Designing a minibinder against a WYL domain-containing protein

How does a small helical protein cover a surface where greasy, aromatic side chains lie among charges and exposed backbone? Burying a hydrophobic group is generally favorable, but a polar group buried along with it gives up water and needs a new partner. That is the problem posed by our target, a WYL domain-containing protein from Acinetobacter.

Here is the target sequence: MNLRIGLVRKKKEIVLSVQHQAAEHFEQRQLFSEQKIMKKNDDGSLIISSRIAHQDQIKSLIRFWIPHVKVISPIELQQSVESDLKSYLEI

We start from this 93-residue minibinder: SAFLRRFLSRREKVRLLRRLNRERQRFVAENFGPVEVLLSQIAARDSEALLAAIDRGEYSEEEADEIIDLLINRAEAKLEFYREEVAEARRRQ

This is the structural model for those sequences.
């Protein structure tokens, strides 16, 4: 266990939807910290979970996979990603 | 593969990561538009920022090794994804 005064990291669970076009890559490799495949749907899409302390770093990975990865939970994270995209496109 | 990567030192893994990031950026520049180019550049910059944080001692040695392996996994997966996209497009045309 890595405990540092002033650097205590609170891991949070996020839940993601992965479209079928990207699903194989998430099945073949761990792409998110503590990634677990929670469900594979009939259409080939996945529901996955990840536990991570650094949500800003995970936004970069989600952005990299748009539109094939979306945040199911927490909804605020998905809203933050969408807000960033709207700002970019308005420029 | 992930199996062969087990025999690489950290320095060799960092060199592999940088090669993958360069290969992806080149492939994207040749085959995709400016959005994908930008996203690939951002991913490479994010990788370098994490590597710099590791060099500054901001992570334990175990955390640093996990981060580097995740970065390589991500770089490999996206390069494969882009290659599959181009191959599929060529088969349809």
């Amino acid at each position: 266990m890595n405990l540092r005064i002033g650097l205590v990291r609170k891991k949070k669970e996020i839940v993601l939807s992965v479209q079928h076009q990207a699903a194989e890559h998430f099945e073949q490799r761990q792409l998110f910290s503590e990634q677990k495949i929670m469900k594979k749907n009939d259409d080939g899409s996945l529901i996955i979970s990840s536990r991570i302390a650094h949500q800003d770093q995970i936004k970069s990975l989600i952005r990299f996979w748009i539109p094939h990865v979306k945040v199911i939970s927490p909804i605020e994270l998905q809203q933050s990603v969408e807000s960033d995209l709207k700002s970019y496109l308005e420029i | 593969s992930a199996f062969l990567r087990r025999f690489l030192s950290r320095r060799e893994k960092v060199r592999l990561l940088r090669r993958l990031n360069r290969e992806r950026q080149r492939f994207v520049a040749e085959n995709f538009g400016p959005v994908e180019v930008l996203l690939s550049q951002i991913a490479a910059r994010d990788s370098e920022a994490l590597l710099a944080a590791i060099d500054r001692g901001e992570y334990s040695e175990e955390e640093a090794d996990e981060i580097i392996d995740l970065l390589i996994n991500r770089a490999e997966a996206k390069l494969e994804f882009y290659r599959e996209e181009v191959a599929e497009a060529r088969r349809r045309q």

However plausible they look, all the structures and binding outcomes here are computed, not measured. Each step makes one or more substitutions in the best design so far, which we call the parent sequence, and is judged against it. Substitutions always belong to the binder.

Step 1. E63L is predicted to weaken binding. In the parent sequence, this glutamate on helix 4 forms a salt bridge with target R9. Leucine has no charge to offer and only grazes target H54, so we seem to give up an ion pair for very little packing. We keep the glutamate.

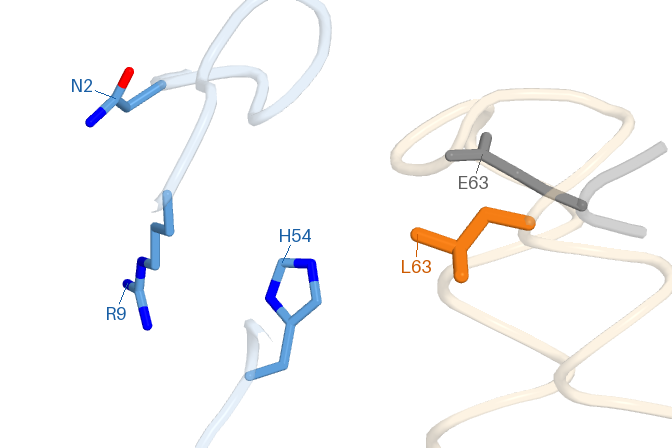
E63L near target N2, R9 and H54, with the old side chain in gray, the new one in orange and target residues in blue. Only one of the repeated predictions is pictured each time, with dashes for its possible hydrogen bonds; the text follows the consensus of the predictions, so the two can differ.

Step 2. There is reason to expect that A52E+N73D makes binding weaker. Binder position 52, on helix 3, has no lasting contact with the target before or after. Binder N73, on helix 4, rests against target R29 and hydrogen bonds to the backbone of target Q30, whereas aspartate only brushes that loop. Aspartate lacks the amide's hydrogen bond donor, a plausible cause, though the pair does not isolate it. Both are dropped.

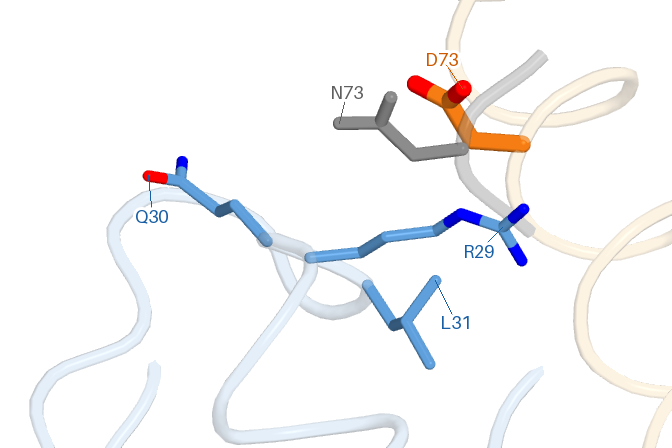
N73D beside target R29, Q30 and L31.

Step 3. Here we examine L39T+Y59F. Predicted binding is essentially unaffected. On helix 3, threonine meets target F64, where leucine had only skimmed target R63. In the binder's loop, removing the tyrosine hydroxyl costs a hydrogen bond to target Q57, and the ring settles against target H54. Gains and losses may cancel, and the parent sequence stays.

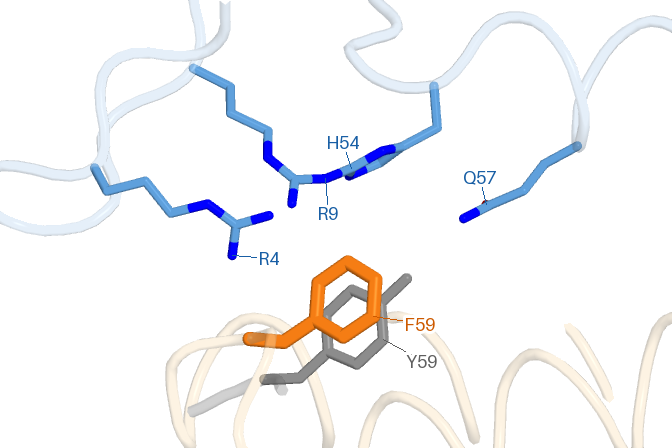
Y59F with target R4, R9, H54 and Q57.

Step 4. Against the target, L38F makes for a much unchanged binder in the prediction. Leucine and phenylalanine at this helix 3 position both lie against target Y88. Apparently either hydrophobic side chain serves, and we keep leucine.

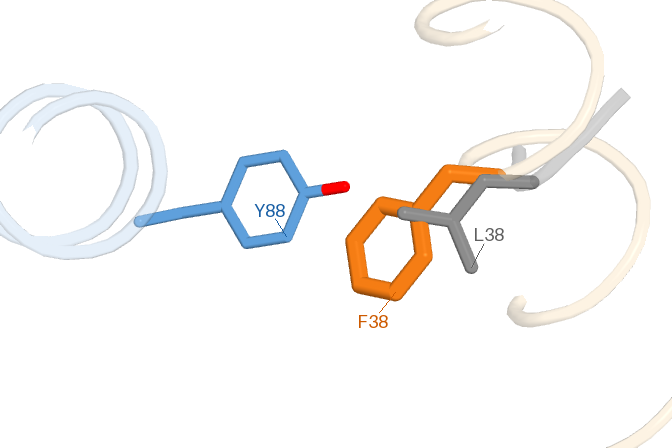
L38F next to target Y88.

Step 5. The L70A+E76G variant, modelled with the target, is seemingly a far weaker binder. In the parent sequence, L70 covers target Q30, L31 and S33, while E76 pairs with target R29. The variant cannot be placed reliably, so its contacts are unknown. Lost bulk, lost charge and a helix 4 loosened by glycine could each contribute. We discard it.

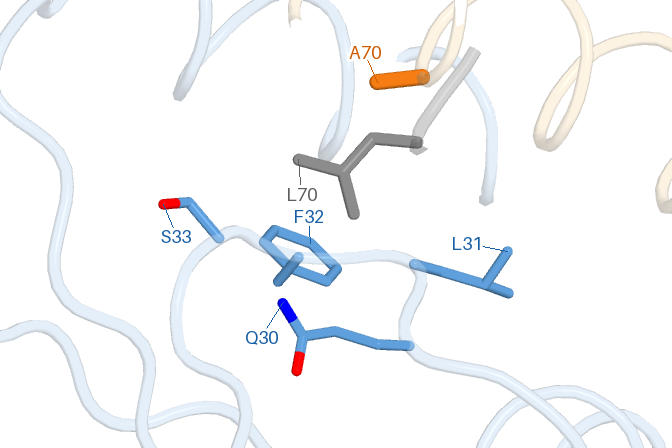
L70A with the target loop residues Q30, L31, F32 and S33.

Step 6. Given N73S+E84K, the variant is expected to fall short of the parent sequence in binding. Serine at binder position 73 loses the hydrogen bond to the backbone of target Q30, perhaps because it is too short. Farther along helix 4, lysine trades glutamate's hydrogen bond with target H25 for a salt bridge with target E24. That new pairing apparently does not cover the losses, and neither substitution is kept.

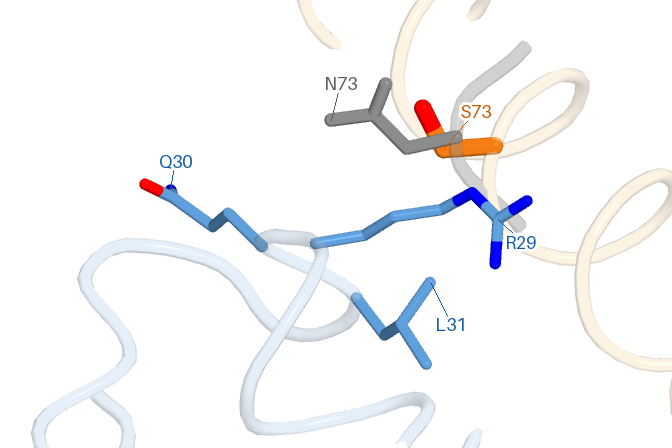
N73S alongside target R29, Q30 and L31.

Step 7. S60N+N73Y weakens predicted binding. Binder position 60 lies in a loop and holds no steady contact in either form. Tyrosine at 73 hydrogen bonds to target Q28 and leans on target R29 and L31, but gives up the backbone bond to Q30. Binder L70 also loses touch with target Q30 and S33, which suggests that the large ring disturbs the fit nearby. The parent sequence stands.

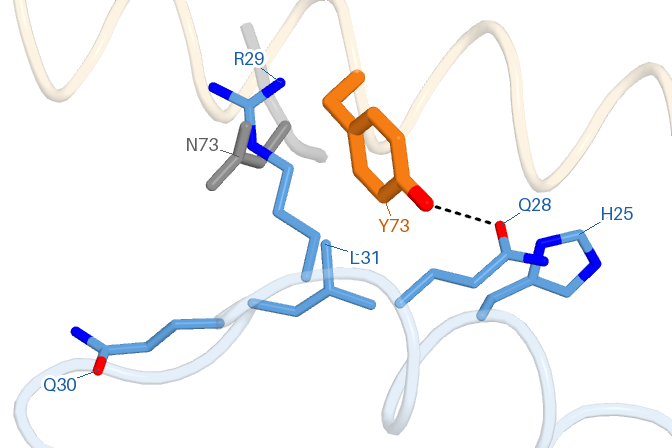
N73Y among target H25, Q28, R29, Q30 and L31.

Step 8. There is reason to expect that N73D+K78F makes binding much weaker. No trustworthy arrangement of the complex emerges, so we can reason only from what is removed. Besides the amide at binder position 73, we lose K78 on helix 4, which lies along target F64 and W65 and hydrogen bonds to the F64 backbone. A phenylalanine side chain cannot make that bond, which may add to the damage. We keep neither.

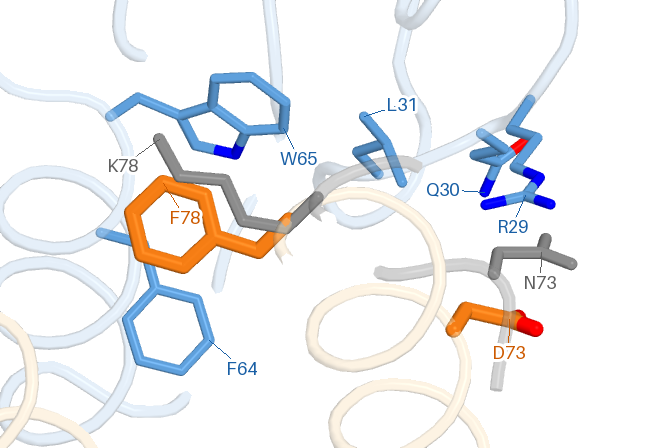
N73D+K78F with target R29, Q30, L31, F64 and W65.

Step 9. Here we examine N21Q+A75Q. Computed binding is enhanced. Binder position 21, on helix 2, has no persistent target contact either way. On helix 4, glutamine at 75 reaches target F64, which alanine did not, although binder D46 loses its hydrogen bond to target S60. Covering more of the aromatic ring is a likely explanation, but neither substitution is tested alone. Both enter the new parent sequence.

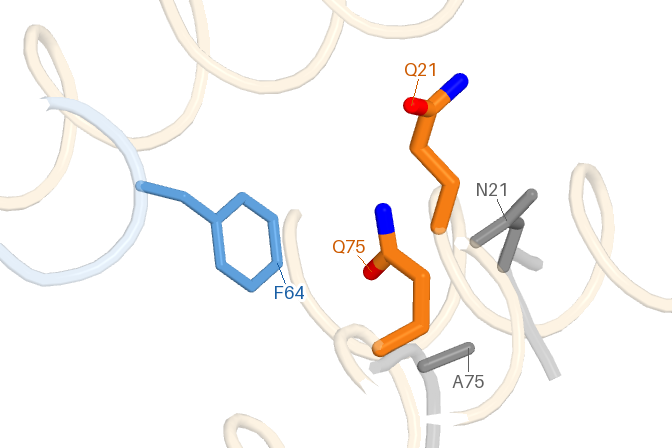
N21Q+A75Q, shown with target F64.

Step 10. Against the target, A52E+I67L is predicted to make for a better binder. Binder position 52 still does not engage the target, and leucine at 67, on helix 4, sits against target Q57 just as isoleucine did. The contacts do not explain this gain. We carry both substitutions forward.

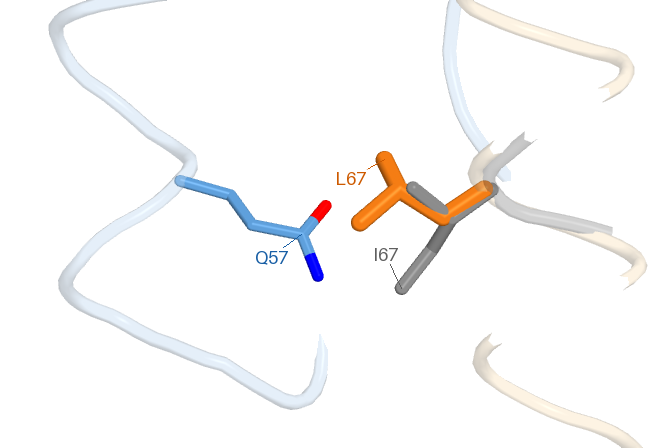
I67L beside target Q57.

Step 11. The L38D+E63K variant, modelled in the complex, appears to be a far weaker binder. Aspartate at 38 hydrogen bonds to target Y88, but puts a charge where leucine lightly touched the hydrophobic target L89. Binder E63, which in this parent sequence hydrogen bonds to target H54, becomes a lysine close to target K11. Repulsion between the lysines and the cost of stripping water from aspartate may both matter. We reject the pair.

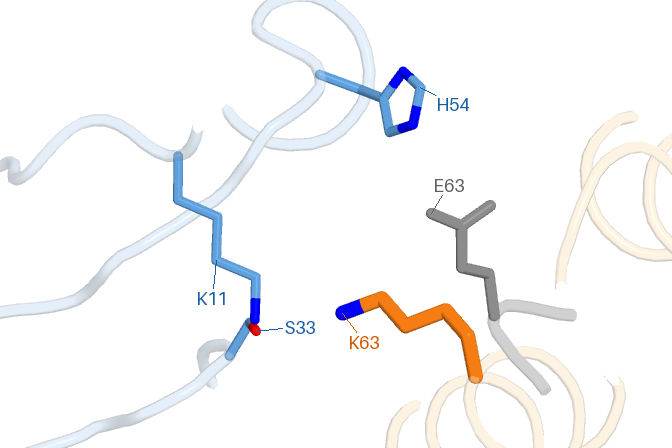
E63K with target K11, S33 and H54.

Step 12. Given L39I+E80R, the variant is expected to fall far short of the parent sequence in binding. Binder position 39 makes only glancing contact with either side chain. On helix 4, E80 forms a salt bridge with target R29, while arginine turns to target H25 and hydrogen bonds there. Reversing the charge near R29 looks like the more probable cause. Neither substitution goes forward.

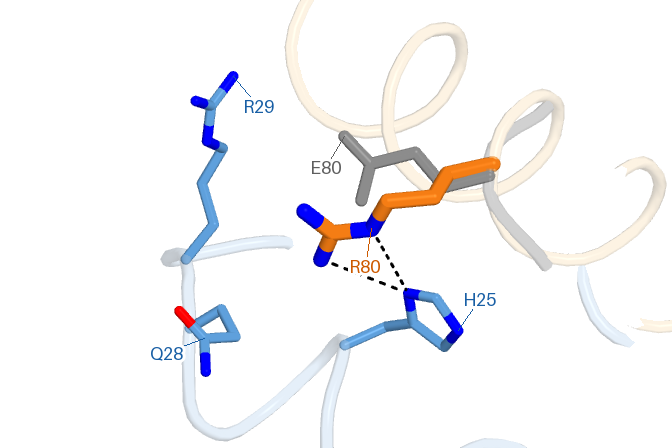
E80R near target H25, Q28 and R29.

Step 13. L50R+K78L greatly weakens computed binding. On helix 3, arginine exchanges leucine's contact with target Q57 for a salt bridge to target D56. Leucine at 78 still lies against target F64 and W65, but the hydrogen bond to the F64 backbone is gone. Together with step 8, this suggests that lysine's amino group matters, although each replacement comes with a second change. The parent sequence is retained.

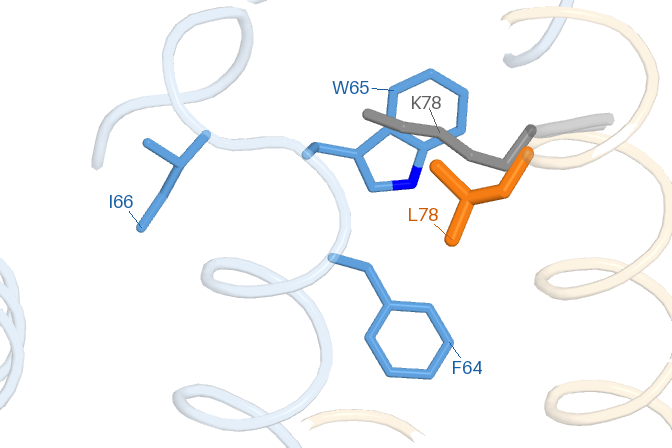
K78L against target F64, W65 and I66.

Step 14. We have reason to expect that E80G+E84T makes binding weaker. Glycine removes the salt bridge from binder position 80 to target R29, and binder E76 loses its bridge to that arginine too. Threonine at 84 ends a close approach of like charges with target E24, but forfeits the hydrogen bond to target H25. The lost polar contacts, and perhaps a less stable helix, seem to outweigh that relief. The glutamates stay.

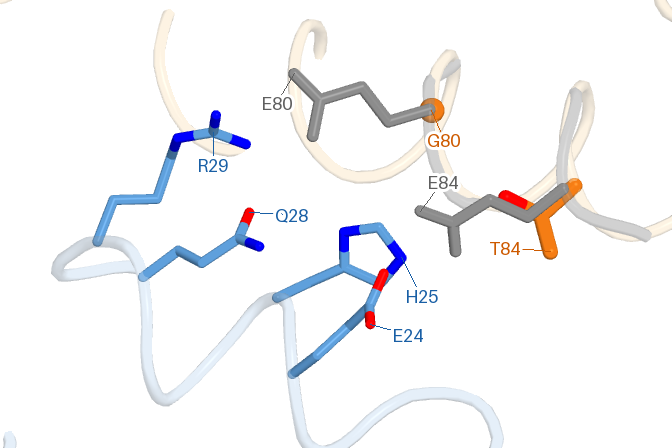
E80G+E84T with target E24, H25, Q28 and R29.

Step 15. Here we examine R74N. Predicted binding is greatly enhanced, and the effect belongs to a single substitution on helix 4. Asparagine preserves arginine's hydrogen bond to the backbone of target L31 and its contact with target L31 and F64. It no longer reaches target L61, but gains a hydrogen bond to target W65, while binder L70 picks up target F32. A compact, neutral amide probably satisfies the polar groups in this greasy spot without the cost of burying a charge. This becomes the parent sequence.

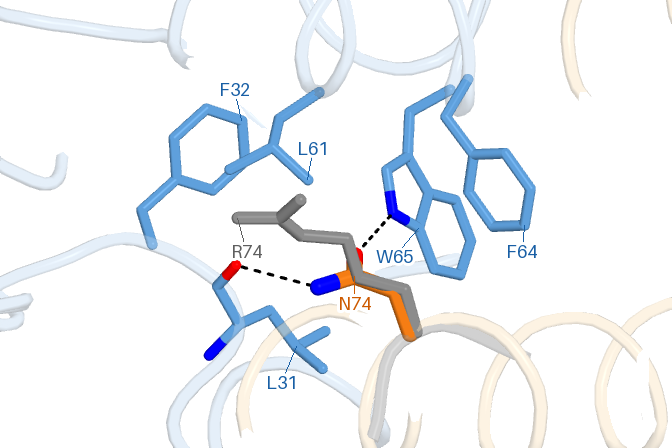
R74N among target L31, F32, L61, F64 and W65.

Step 16. Against the target, Q75E makes for a binder of about the same predicted strength. Glutamate rests on target F64 as glutamine does, so the contact probably depends more on their shared shape than on charge. We stay with glutamine.

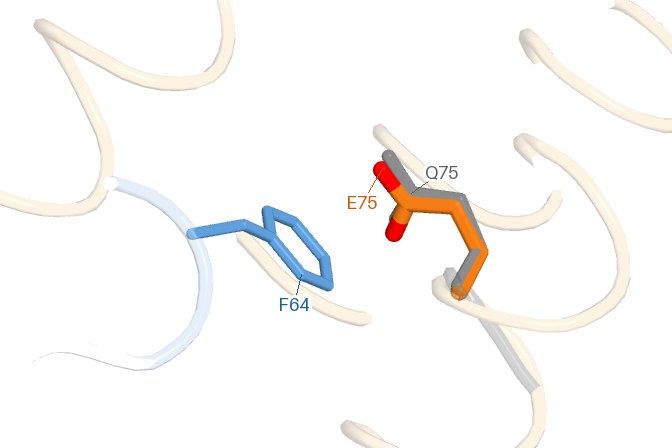
Q75E next to target F64.

Step 17. The R45S+L67I variant, modelled with the target, seems little different as a binder. Serine on helix 3 gives up only a faint contact with target Y88, and isoleucine, restored at 67, still meets target Q57. Binder N73 loses its packing against target R29 at no evident net cost. Both substituted positions appear tolerant of these changes, unless their effects cancel, and the parent sequence remains.

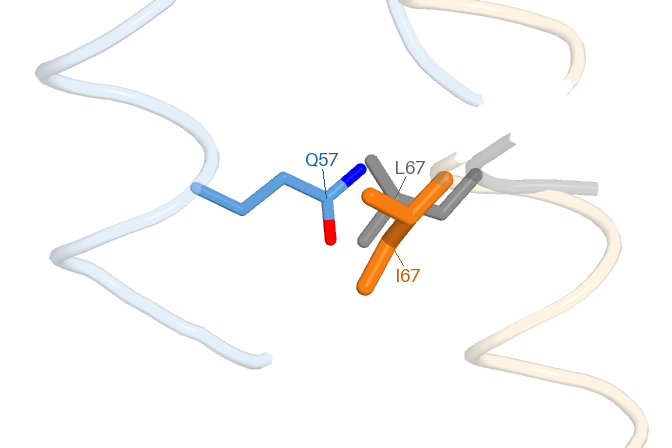
L67I beside target Q57.

The best design overall comes from step 15 and carries N21Q+A52E+I67L+R74N+A75Q. It is predicted to bind far better than the starting design, with a confidently modelled interface.

Here is its sequence: SAFLRRFLSRREKVRLLRRLQRERQRFVAENFGPVEVLLSQIAARDSEALLEAIDRGEYSEEEADELIDLLINNQEAKLEFYREEVAEARRRQ

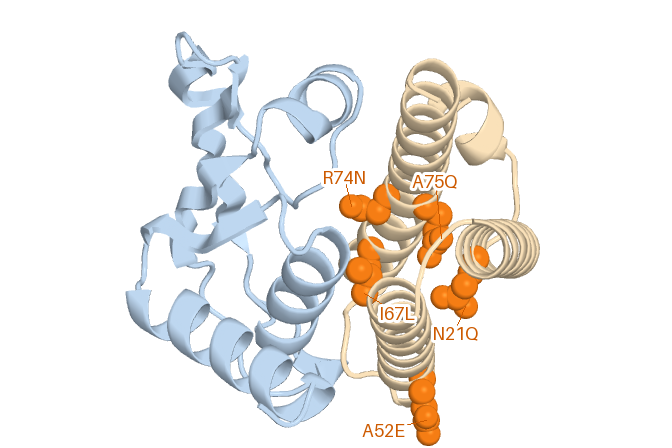
The whole final complex, with the target in pale blue, the binder in pale orange and the side chains that differ from the start as orange spheres.

So what does this target want? The predictions favor a helix that combines packing with hydrogen bonds to the target's backbone. The clearest evidence is at binder position 74, where a small neutral amide, bonding to the target's L31 backbone and to W65, is much preferred to arginine. Paired substitutions suggest also keeping binder N73 for the backbone of target Q30, binder K78 for the backbone of target F64, and a hydrophobic side chain such as binder L70 over the target loop from Q30 to S33.

Around that core, the predictions favor acidic side chains at binder positions 76 and 80, facing target R29, and glutamate at binder position 63. Glutamine or glutamate at 75 can cover target F64, and leucine or phenylalanine at 38 can meet target Y88. Binder A77 and F81 also lie against target H25 and W65, though neither is varied here. What the predictions discourage is reversing the charge at binder position 63 or 80, putting glycine into the contact helix, and giving up a hydrogen bond to the target's backbone, even for a side chain that offers hydrophobic contact in return.